The target is the Transposase Tn5 dimerisation domain-containing protein from Flavobacteriaceae: MEVVIKLFLMRFAYAEPELEISSKSCFTEEEEEFLEHQIEQLEGKTEKQKNPYKQKDLKRYVWVIARLGGWKGYESKRHPGITTLWIGLKYFKAAMEGWTISRNVSTR

The starting binder is an antibody Fv, a heavy-chain and a light-chain variable domain: VH: EVQLVQSGAEVKKPGSSVKVSCKASGYNSSLQSVHWVRQAPGQSLEWIGYIIASRGATDYNQKFKNRATLTVDNPTNTAYMELSSLRSEDTAFYYCVNDPDGFQYWGQGTLVTVSS VL: DIQLTQSPSTLSASVGDRVTITCRASESTSYDDLNLLTWFQQKPGKAPKLLMYAEGFLQSGVPSRFSGSGSGTEFTLTISSLQPDDFATYYCQQLGPNDISFGQGTKVEVK

Computed backbone of the complex, before any changes:
């Protein structure tokens, strides 16, 4: 799936909250594993500061991508936009490459 | 909805610095990523860089990397662009853009004139 | 760095004309598949206004007479029937992984 299509699907997931879109539409299992670690690092202590979405829901991982791009999460009254998601994906791809290399070294 | 108000026009000498402010106001106006773009009179748009307000992370057009500094003061919801070692070629309108979605919200522009 | 070249630089047209503006990139983005080419309209004394992004997805409120197409290194903006409000300068923009760049602009003026 082209990155442009993923960006619009991620934005659409927040615009249509009644639809639950599978996280597999945008992310592999390995990517989801990394994103789960990022959720732990990005969550605060209050319920408002926690990721409100369940596993396998695309919105759960879009929350991470948007936060990496500067979206404020619970403080924002706007859904993440395309430019925010684009910045977030840029950081995510770089971090994912480093994560993959680190895991391969560790498992040796 | 979101309003970005920039500081007023400035006249500067070559070799000096300028600092342009960009304050976001209005309902739901928190800064997220702030881009800076300039436009010399009668010419095209030129991207300077962005700053992610929550983390202070920046990325610059290589042309400006050694002269431009982007900052954000989160308590006042204000972004700043400082450009040093000014030349006559830096005469332009400078715009801030607080954009979740394709460069949608622009400030009114700040004319910076560099003249001896 | 990706350079965007628009053609023509100036276009004289009449109300009702079909207008086509071309934007050529010096290379495809190195960030694989990421082709966020955006079009802006700018009128004198105003900040640019977003028209469409990602190969022709129109911004809310933009008339359907505006359309975009293209891939790789060549992109077009088409106005199917020019209206008085469409006399302006148009810019393409690329959001690439390493930079953000703009075309030099195309001025659409009254014939």
């Amino acid at each position: 799936m082209e990155v442009v299509i993923k960006l619009f699907l991620m934005r659409f997931a927040y615009a249509e909250p009644e639809l639950e879109i599978s996280s597999k539409s945008c992310f592999t299992e390995e990517e989801e594993e990394f994103l789960e670690h990022q959720i732990e690092q990005l969550e605060g202590k209050t319920e408002k500061q926690k990721n409100p979405y369940k596993q396998k829901d695309l919105k759960r991982y879009v929350w991470v991508i948007a936060r990496l791009g500067g979206w404020k999460g619970y403080e924002s009254k706007r859904h993440p936009g395309i430019t925010t998601l684009w910045i977030g994906l840029k950081y995510f791809k770089a971090a994912m490459e480093g994560w993959t290399i680190s895991r391969n070294v560790s498992t040796r | 909805e979101v309003q970005l108000v920039q500081s007023g026009a400035e006249v500067k000498k070559p070799g000096s610095s300028v600092k342009v402010s960009c304050k976001a106001s209005g309902y739901n106006s928190s800064l997220q990523s702030v881009h800076w773009v300039r436009q010399a009179p009668g010419q095209s748009l030129e991207w300077i860089g962005y700053i992610i307000a929550s983390r202070g992370a920046t990325d610059y057009n290589q042309k400006f990397k050694n002269r431009a500094t982007l900052t954000v003061d989160n308590p006042t919801n204000t972004a700043y662009m400082e450009l040093s070692s000014l030349r006559s070629e830096d005469t332009a309108f400078y715009y801030c853009v607080n954009d979740p979605d394709g460069f949608q919200y622009w400030g009114q522009g700040t004319l910076v004139t560099v003249s001896s | 760095d990706i350079q965007l070249t628009q053609s023509p630089s100036t276009l004289s047209a009449s109300v009702g004309d079909r207008v086509t503006i071309t934007c050529r990139a010096s290379e495809s983005t190195s960030y694989d598949d990421l082709n966020l080419l955006t079009w802006f309209q700018q009128k004198p004394g105003k900040a640019p206004k977003l028209l469409m992004y990602a190969e022709g997805f129109l911004q809310s409120g933009v008339p359907s007479r505006f359309s975009g197409s293209g891939s790789g290194t060549e992109f077009t903006l088409t106005i199917s029937s020019l209206q008085p409000d469409d006399f302006a300068t148009y810019y393409c923009q690329q959001l690439g992984p390493n930079d953000i760049s703009f075309g030099q602009g195309t001025k659409v003026e009254v014939k």

No binding has been measured here: every structure, and every statement about how well a candidate holds the target, is a computed prediction. Residues are numbered sequentially along each chain.

Start with the site. The target offers a largely helical surface with two characters. One part is greasy: V3, V4, L7 and F8 near the start of the chain, with W86 and I87 further along. The other is rich in positive charge: R11, K72, K77, R78, K90 and K93. In the starting model, the light-chain lays L34, L36, Y53, A54, F57, L95 and I100 over the greasy part. The heavy-chain works the rest. Its Y50 and D59 reach target K90, its R55 holds the backbone of L68, and its third loop, with D99, P100, D101 and G102, runs along target residues R78 to T84. Each candidate below changes the baseline, meaning the best design so far, and replaces it only if it is predicted to do better.

The first candidate carries light-chain L95Y. With L95Y, the binder is predicted to hold the target just as firmly, so the baseline stays. L95 sits in the third light-chain loop, where it packs against target W86 and makes a backbone hydrogen bond to it. Y95 keeps the packing but loses that hydrogen bond. An aromatic ring can still stack on a tryptophan, which may be why so little changes.

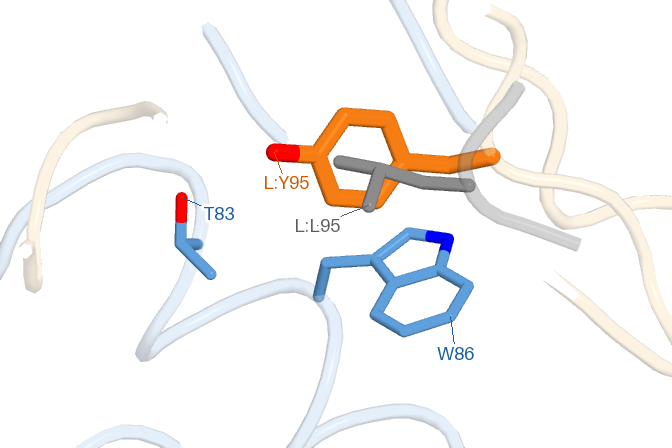
Light-chain L95Y with target residues T83 and W86; the old side chain is gray, the new one orange and the target blue. Only one of the repeated predictions is pictured each time, with dashes for its possible hydrogen bonds; the discussion ignores those that don't recur across predictions.

Next come heavy-chain Y50L and light-chain G96D together. After Y50L and G96D, the binder is predicted to hold on to the target more loosely than the baseline does, and the pair is dropped. Y50, in the second heavy-chain loop, packs on target I87 and hydrogen-bonds to K90. L50 keeps the greasy contact but has no polar group to offer the lysine, a likely part of the cost. D96 gains little at W86, though its neighbor P97 now touches W86 and K90. The mutations came together, so the blame can't be divided.

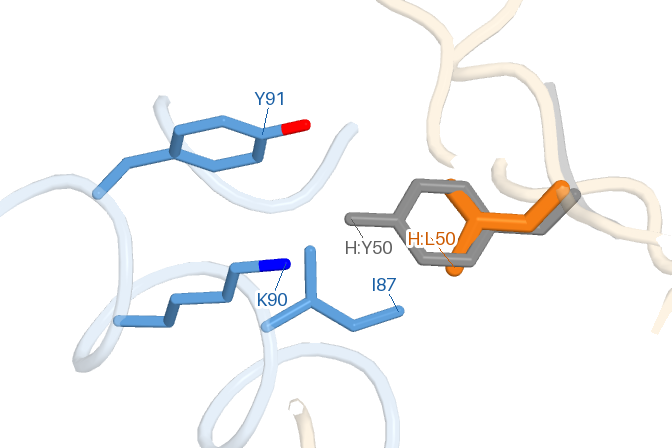
Heavy-chain Y50L with target residues I87, K90 and Y91.

The third candidate pairs heavy-chain I52V with heavy-chain D99E. Here's my read on I52V plus D99E: probably a loss in predicted affinity, so the baseline stands. I52 packs on target G69 and Y91; the smaller V52 makes only faint contact there. D99 hydrogen-bonds to target T83, while the longer E99 packs on T83 and bonds to T84 instead. The thinner packing at 52 is a plausible cause, but this candidate can't separate it from the change at 99.

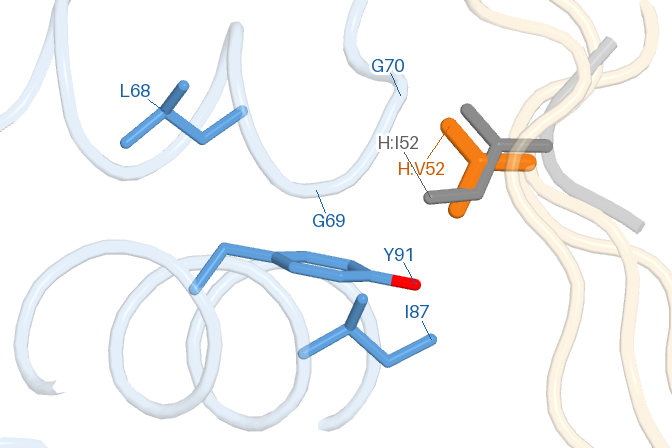
Heavy-chain I52V with target residues L68, G69, G70, I87 and Y91.

Heavy-chain S33T is a small change, adding one methyl group in the first loop. With S33T, the binder is predicted to hold the target about as firmly as before, and the baseline is kept. S33 has only weak contact with target G69 and I87. T33 packs on I87 and hydrogen-bonds to the backbone of G69, and light-chain D32 gains a salt bridge to K93. Against that, heavy-chain Y27 and Q32 and light-chain A54 each lose some packing. Gains and losses may roughly cancel.

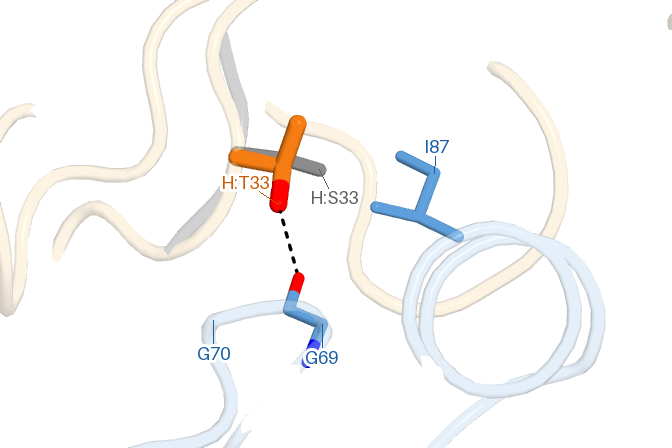
Heavy-chain S33T with target residues G69, G70 and I87.

Now heavy-chain Q32K, also in the first loop. After Q32K, the binder is predicted to hold on to the target far more loosely than the baseline does, so the mutation is rejected. Q32 rests on target G70 and W71. With K32, the model no longer settles on a trustworthy arrangement, so there are no new contacts to interpret. One likely reason is charge: the lysine enters a neighborhood that already holds K72 and R78.

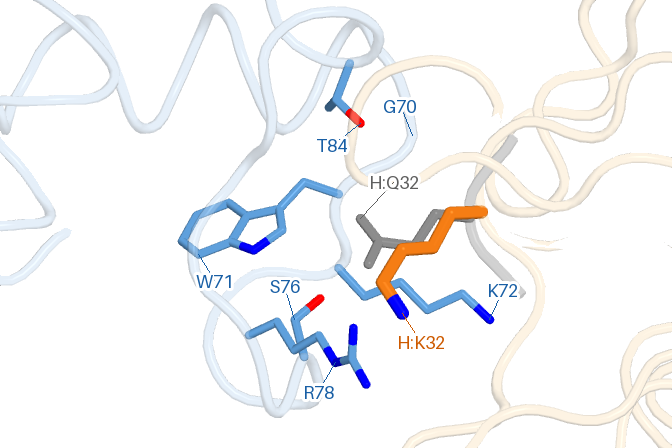
Heavy-chain Q32K with target residues G70, W71, K72, S76, R78 and T84.

Heavy-chain S30V comes next, at the edge of the same loop. Here's my read on S30V: probably no real difference in predicted affinity, and the baseline is unchanged. S30 hardly meets target K72, whereas V30 packs against it, and heavy-chain Q32 picks up a hydrogen bond to S76. Meanwhile heavy-chain Y27 loses its packing on K77 and N28 its hydrogen bond to that residue's backbone. The new contact seems to bring no net benefit.

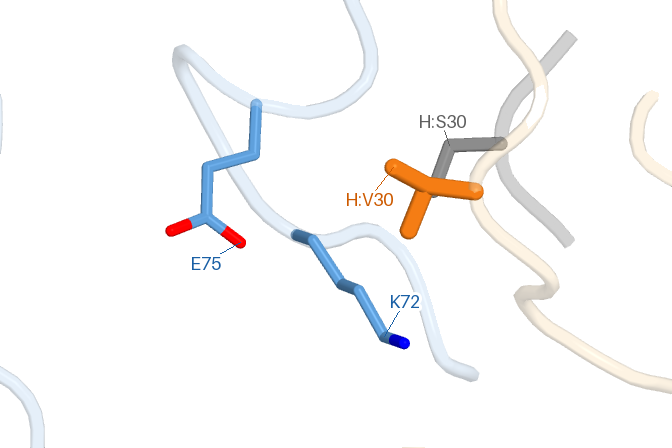
Heavy-chain S30V with target residues K72 and E75.

Another candidate joins heavy-chain Y50V to light-chain Y31W. With Y50V and Y31W, the binder is predicted to hold the target less firmly, and the baseline remains. V50 has only slight contact with I87 and loses the hydrogen bond to target K90. On the light-chain, Y31 had no lasting contact, while W31 packs on K90. As with Y50L, removing the tyrosine takes away a polar partner for K90, which fits the loss, although each time a second mutation was present.

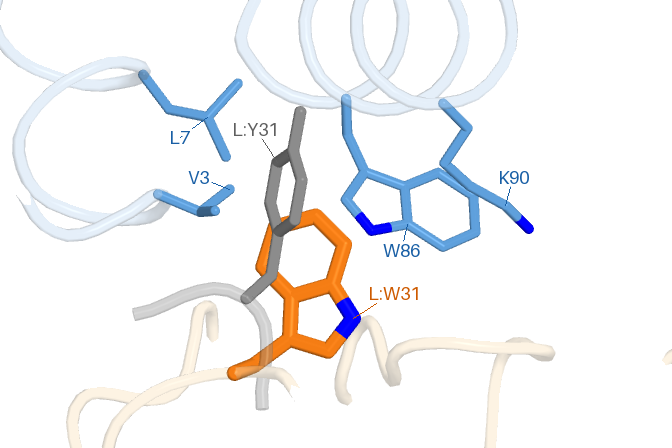
Light-chain Y31W with target residues V3, L7, W86 and K90, the old binder laid onto the new pose.

Heavy-chain D101Q removes a negative charge from the third loop. After D101Q, the binder is predicted to hold on to the target about as tightly as the baseline does, so nothing is carried forward. D101 forms a salt bridge with target R11, packs on G81 and hydrogen-bonds to the backbone of I82. Q101 keeps only loose contact with R11, H79 and G81. That looks like a real sacrifice, and the contacts don't explain why the prediction barely moves.

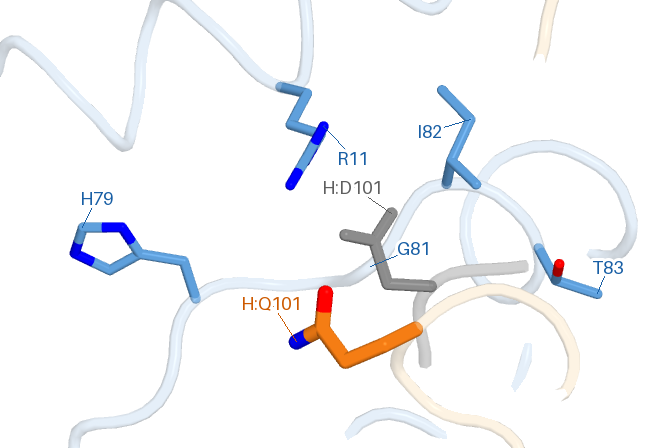
Heavy-chain D101Q with target residues R11, H79, G81, I82 and T83.

Heavy-chain Y105N sits further along that loop. Here's my read on Y105N: probably no real difference in predicted affinity, and the baseline stays put. Y105 only grazes target R78, and N105 has no stable contact at all. Some first-loop contacts from heavy-chain Y27, N28 and Q32 also disappear. A side chain that contributes so little was probably not carrying much of the binding.

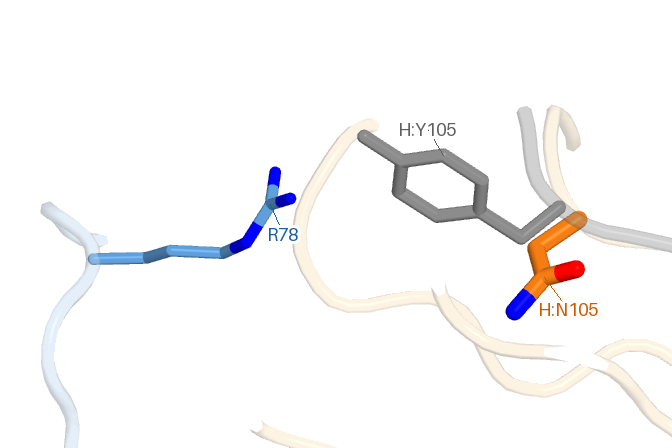
Heavy-chain Y105N with target residue R78.

The next candidate combines heavy-chain S30P and D101V. With S30P and D101V, the binder is predicted to hold the target much less firmly, and both are discarded. P30 still only brushes K72 and E75. V101 loses the salt bridge to target R11 and the hydrogen bond to the backbone of I82. Yet Q101 lost those too without a clear penalty, so the missing bonds alone don't account for the size of this drop. Proline's stiffness or the pairing itself could matter; the contacts don't say.

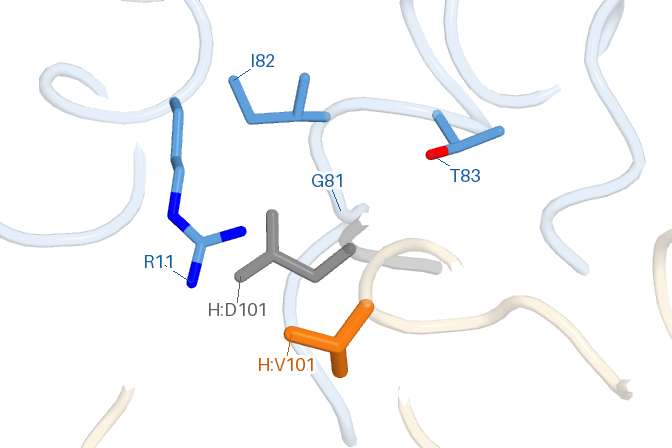
Heavy-chain D101V with target residues R11, G81, I82 and T83.

Heavy-chain Q32E and P100L are tried together. After Q32E and P100L, the binder is predicted to hold on to the target more tightly than the previous baseline does, so this candidate becomes the new baseline. E32 still packs on target G70 and W71 and now reaches K72 as well. L100 keeps its packing on R78 but gives up the backbone hydrogen bonds that P100 shared with G81 through T84. Around them, heavy-chain S33 bonds to T84, H35 packs on T83 and D99 packs on G81, while D101 exchanges its salt bridge with R11 for one with R78. An acid near K72 is a sensible match of charge, but the credit belongs to the pair.

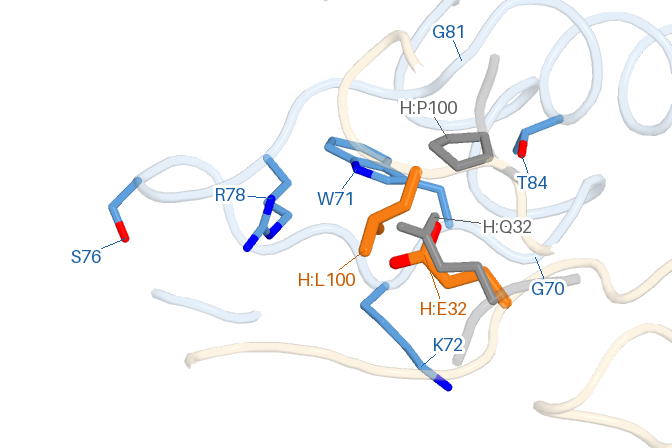
Heavy-chain Q32E and P100L with target residues G70, W71, K72, S76, R78, G81 and T84.

From this new baseline, heavy-chain E32S is paired with light-chain Y53R. Here's my read on E32S plus Y53R: probably a loss in predicted affinity, so E32 and Y53 stay. S32 hydrogen-bonds to the backbone of target G70 but gives up the packing on G70, W71 and K72. Y53 packs on I82, whereas R53 puts a positive charge near target R11. The whole pose shifts too. Like charges at 53 and a lost acid at 32 are both reasonable suspects, and neither is isolated.

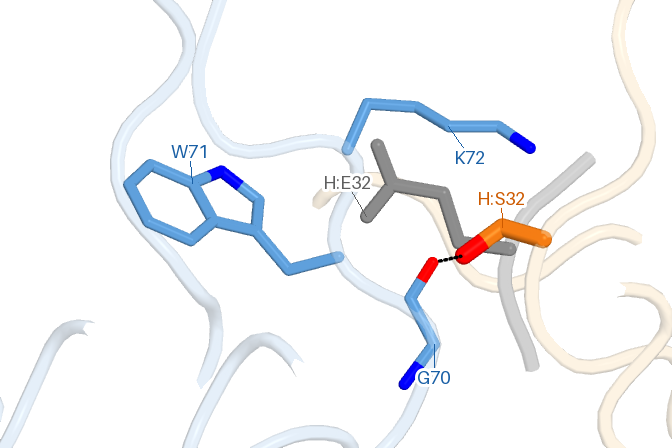
Heavy-chain E32S with target residues G70, W71 and K72.

Heavy-chain S30Y arrives with light-chain I100T. With S30Y and I100T, the binder is predicted to hold the target just as firmly, and the baseline is retained. Y30 packs on K72, much as V30 did. T100 loses the contact that I100 makes with target W86. E32 gains a hydrogen bond to T84, but heavy-chain L31, D99 and Q104 each lose one. A gain at one position may be hiding a cost at the other.

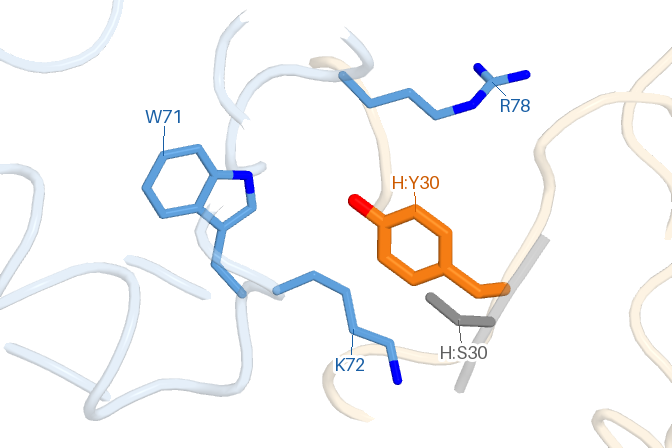
Heavy-chain S30Y with target residues W71, K72 and R78.

Heavy-chain D101K returns to the third loop, this time reversing the charge. After D101K, the binder is predicted to hold on to the target more loosely than the baseline does, so D101 is kept. In this baseline, D101 forms a salt bridge with target R78 and hydrogen-bonds to the backbone of H79. K101 makes only weak contact with R11 and G81. Its positive charge beside arginines is a likely problem, one that the neutral Q101 didn't have.

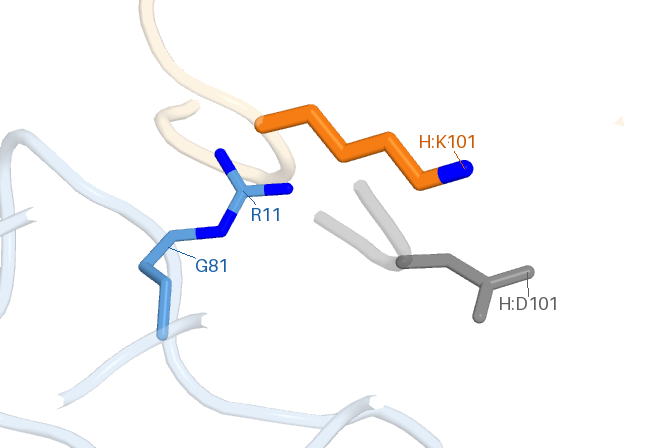
Heavy-chain D101K with target residues R11 and G81, the old binder laid onto the new pose.

Heavy-chain D99E is now tried alone. Here's my read on D99E: probably a gain in predicted affinity, and it becomes the new baseline. D99 already packs on target G81 and T83 and hydrogen-bonds to T83 and to the backbone of T83 and T84. E99 keeps those side-chain contacts and adds a hydrogen bond to the side chain of T84. The extra length probably helps it reach both threonines, even though some first-loop contacts from N28, S33 and H35 fade. Its earlier appearance, beside I52V in a different baseline, ended in a loss, so its benefit may depend on its surroundings.

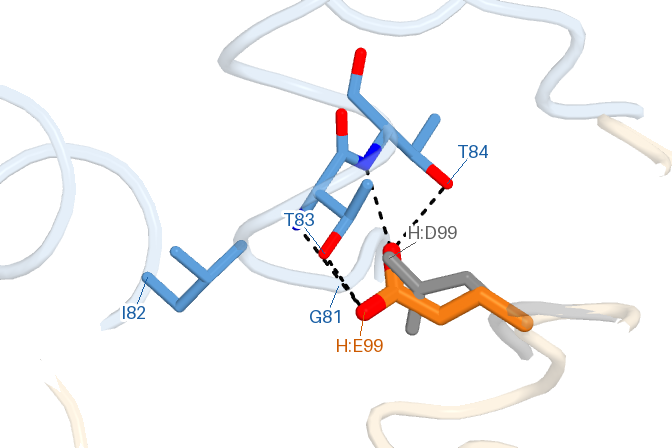
Heavy-chain D99E with target residues G81, I82, T83 and T84.

That last candidate is the best overall. It carries heavy-chain Q32E, P100L and D99E, and is predicted to bind far better than the starting design: VH: EVQLVQSGAEVKKPGSSVKVSCKASGYNSSLESVHWVRQAPGQSLEWIGYIIASRGATDYNQKFKNRATLTVDNPTNTAYMELSSLRSEDTAFYYCVNELDGFQYWGQGTLVTVSS VL: DIQLTQSPSTLSASVGDRVTITCRASESTSYDDLNLLTWFQQKPGKAPKLLMYAEGFLQSGVPSRFSGSGSGTEFTLTISSLQPDDFATYYCQQLGPNDISFGQGTKVEVK

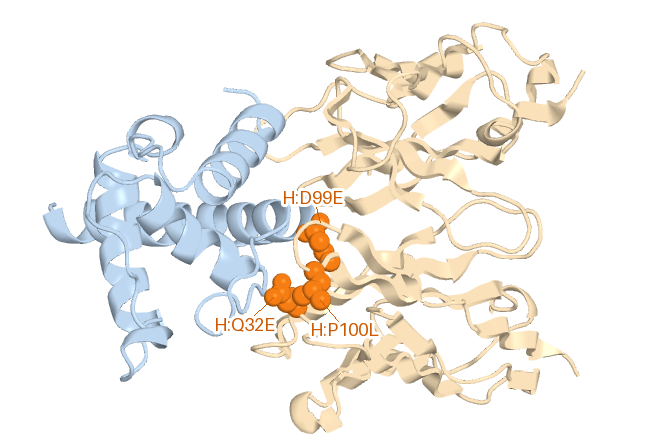
The whole final complex, with the target pale blue, the binder pale orange and the side chains that differ from the start shown as orange spheres.

So what does this target want from a binder? The predictions favor a heavy-chain that answers its positive charge and polar threonines. At 32, an acid beside K72 suits the site and lysine is the clearest thing to avoid, though glutamate was only tested alongside P100L. At 99, glutamate serves T83 and T84 well in the final setting. At 101, aspartate is a sound choice: glutamine was tolerated, but lysine was not. At 50, keep the tyrosine, which packs on I87 and bonds to K90; both greasy replacements accompanied losses. At 52, isoleucine's fuller packing looks safer than valine's, with the same caution about paired mutations.

The light-chain should stay greasy or aromatic where it covers V4, L7, F8 and W86, as L36, F57 and L95 do. Position 95 accepts tyrosine, and an arginine at 53, close to R11, looks unwise. Heavy-chain positions 30 and 105 seem to matter less, since new packing on K72 or a lost touch on R78 changed little, but proline at 30 remains suspect. The broader lesson is that a new contact isn't automatically a gain: judge it by what the rest of the interface gives up.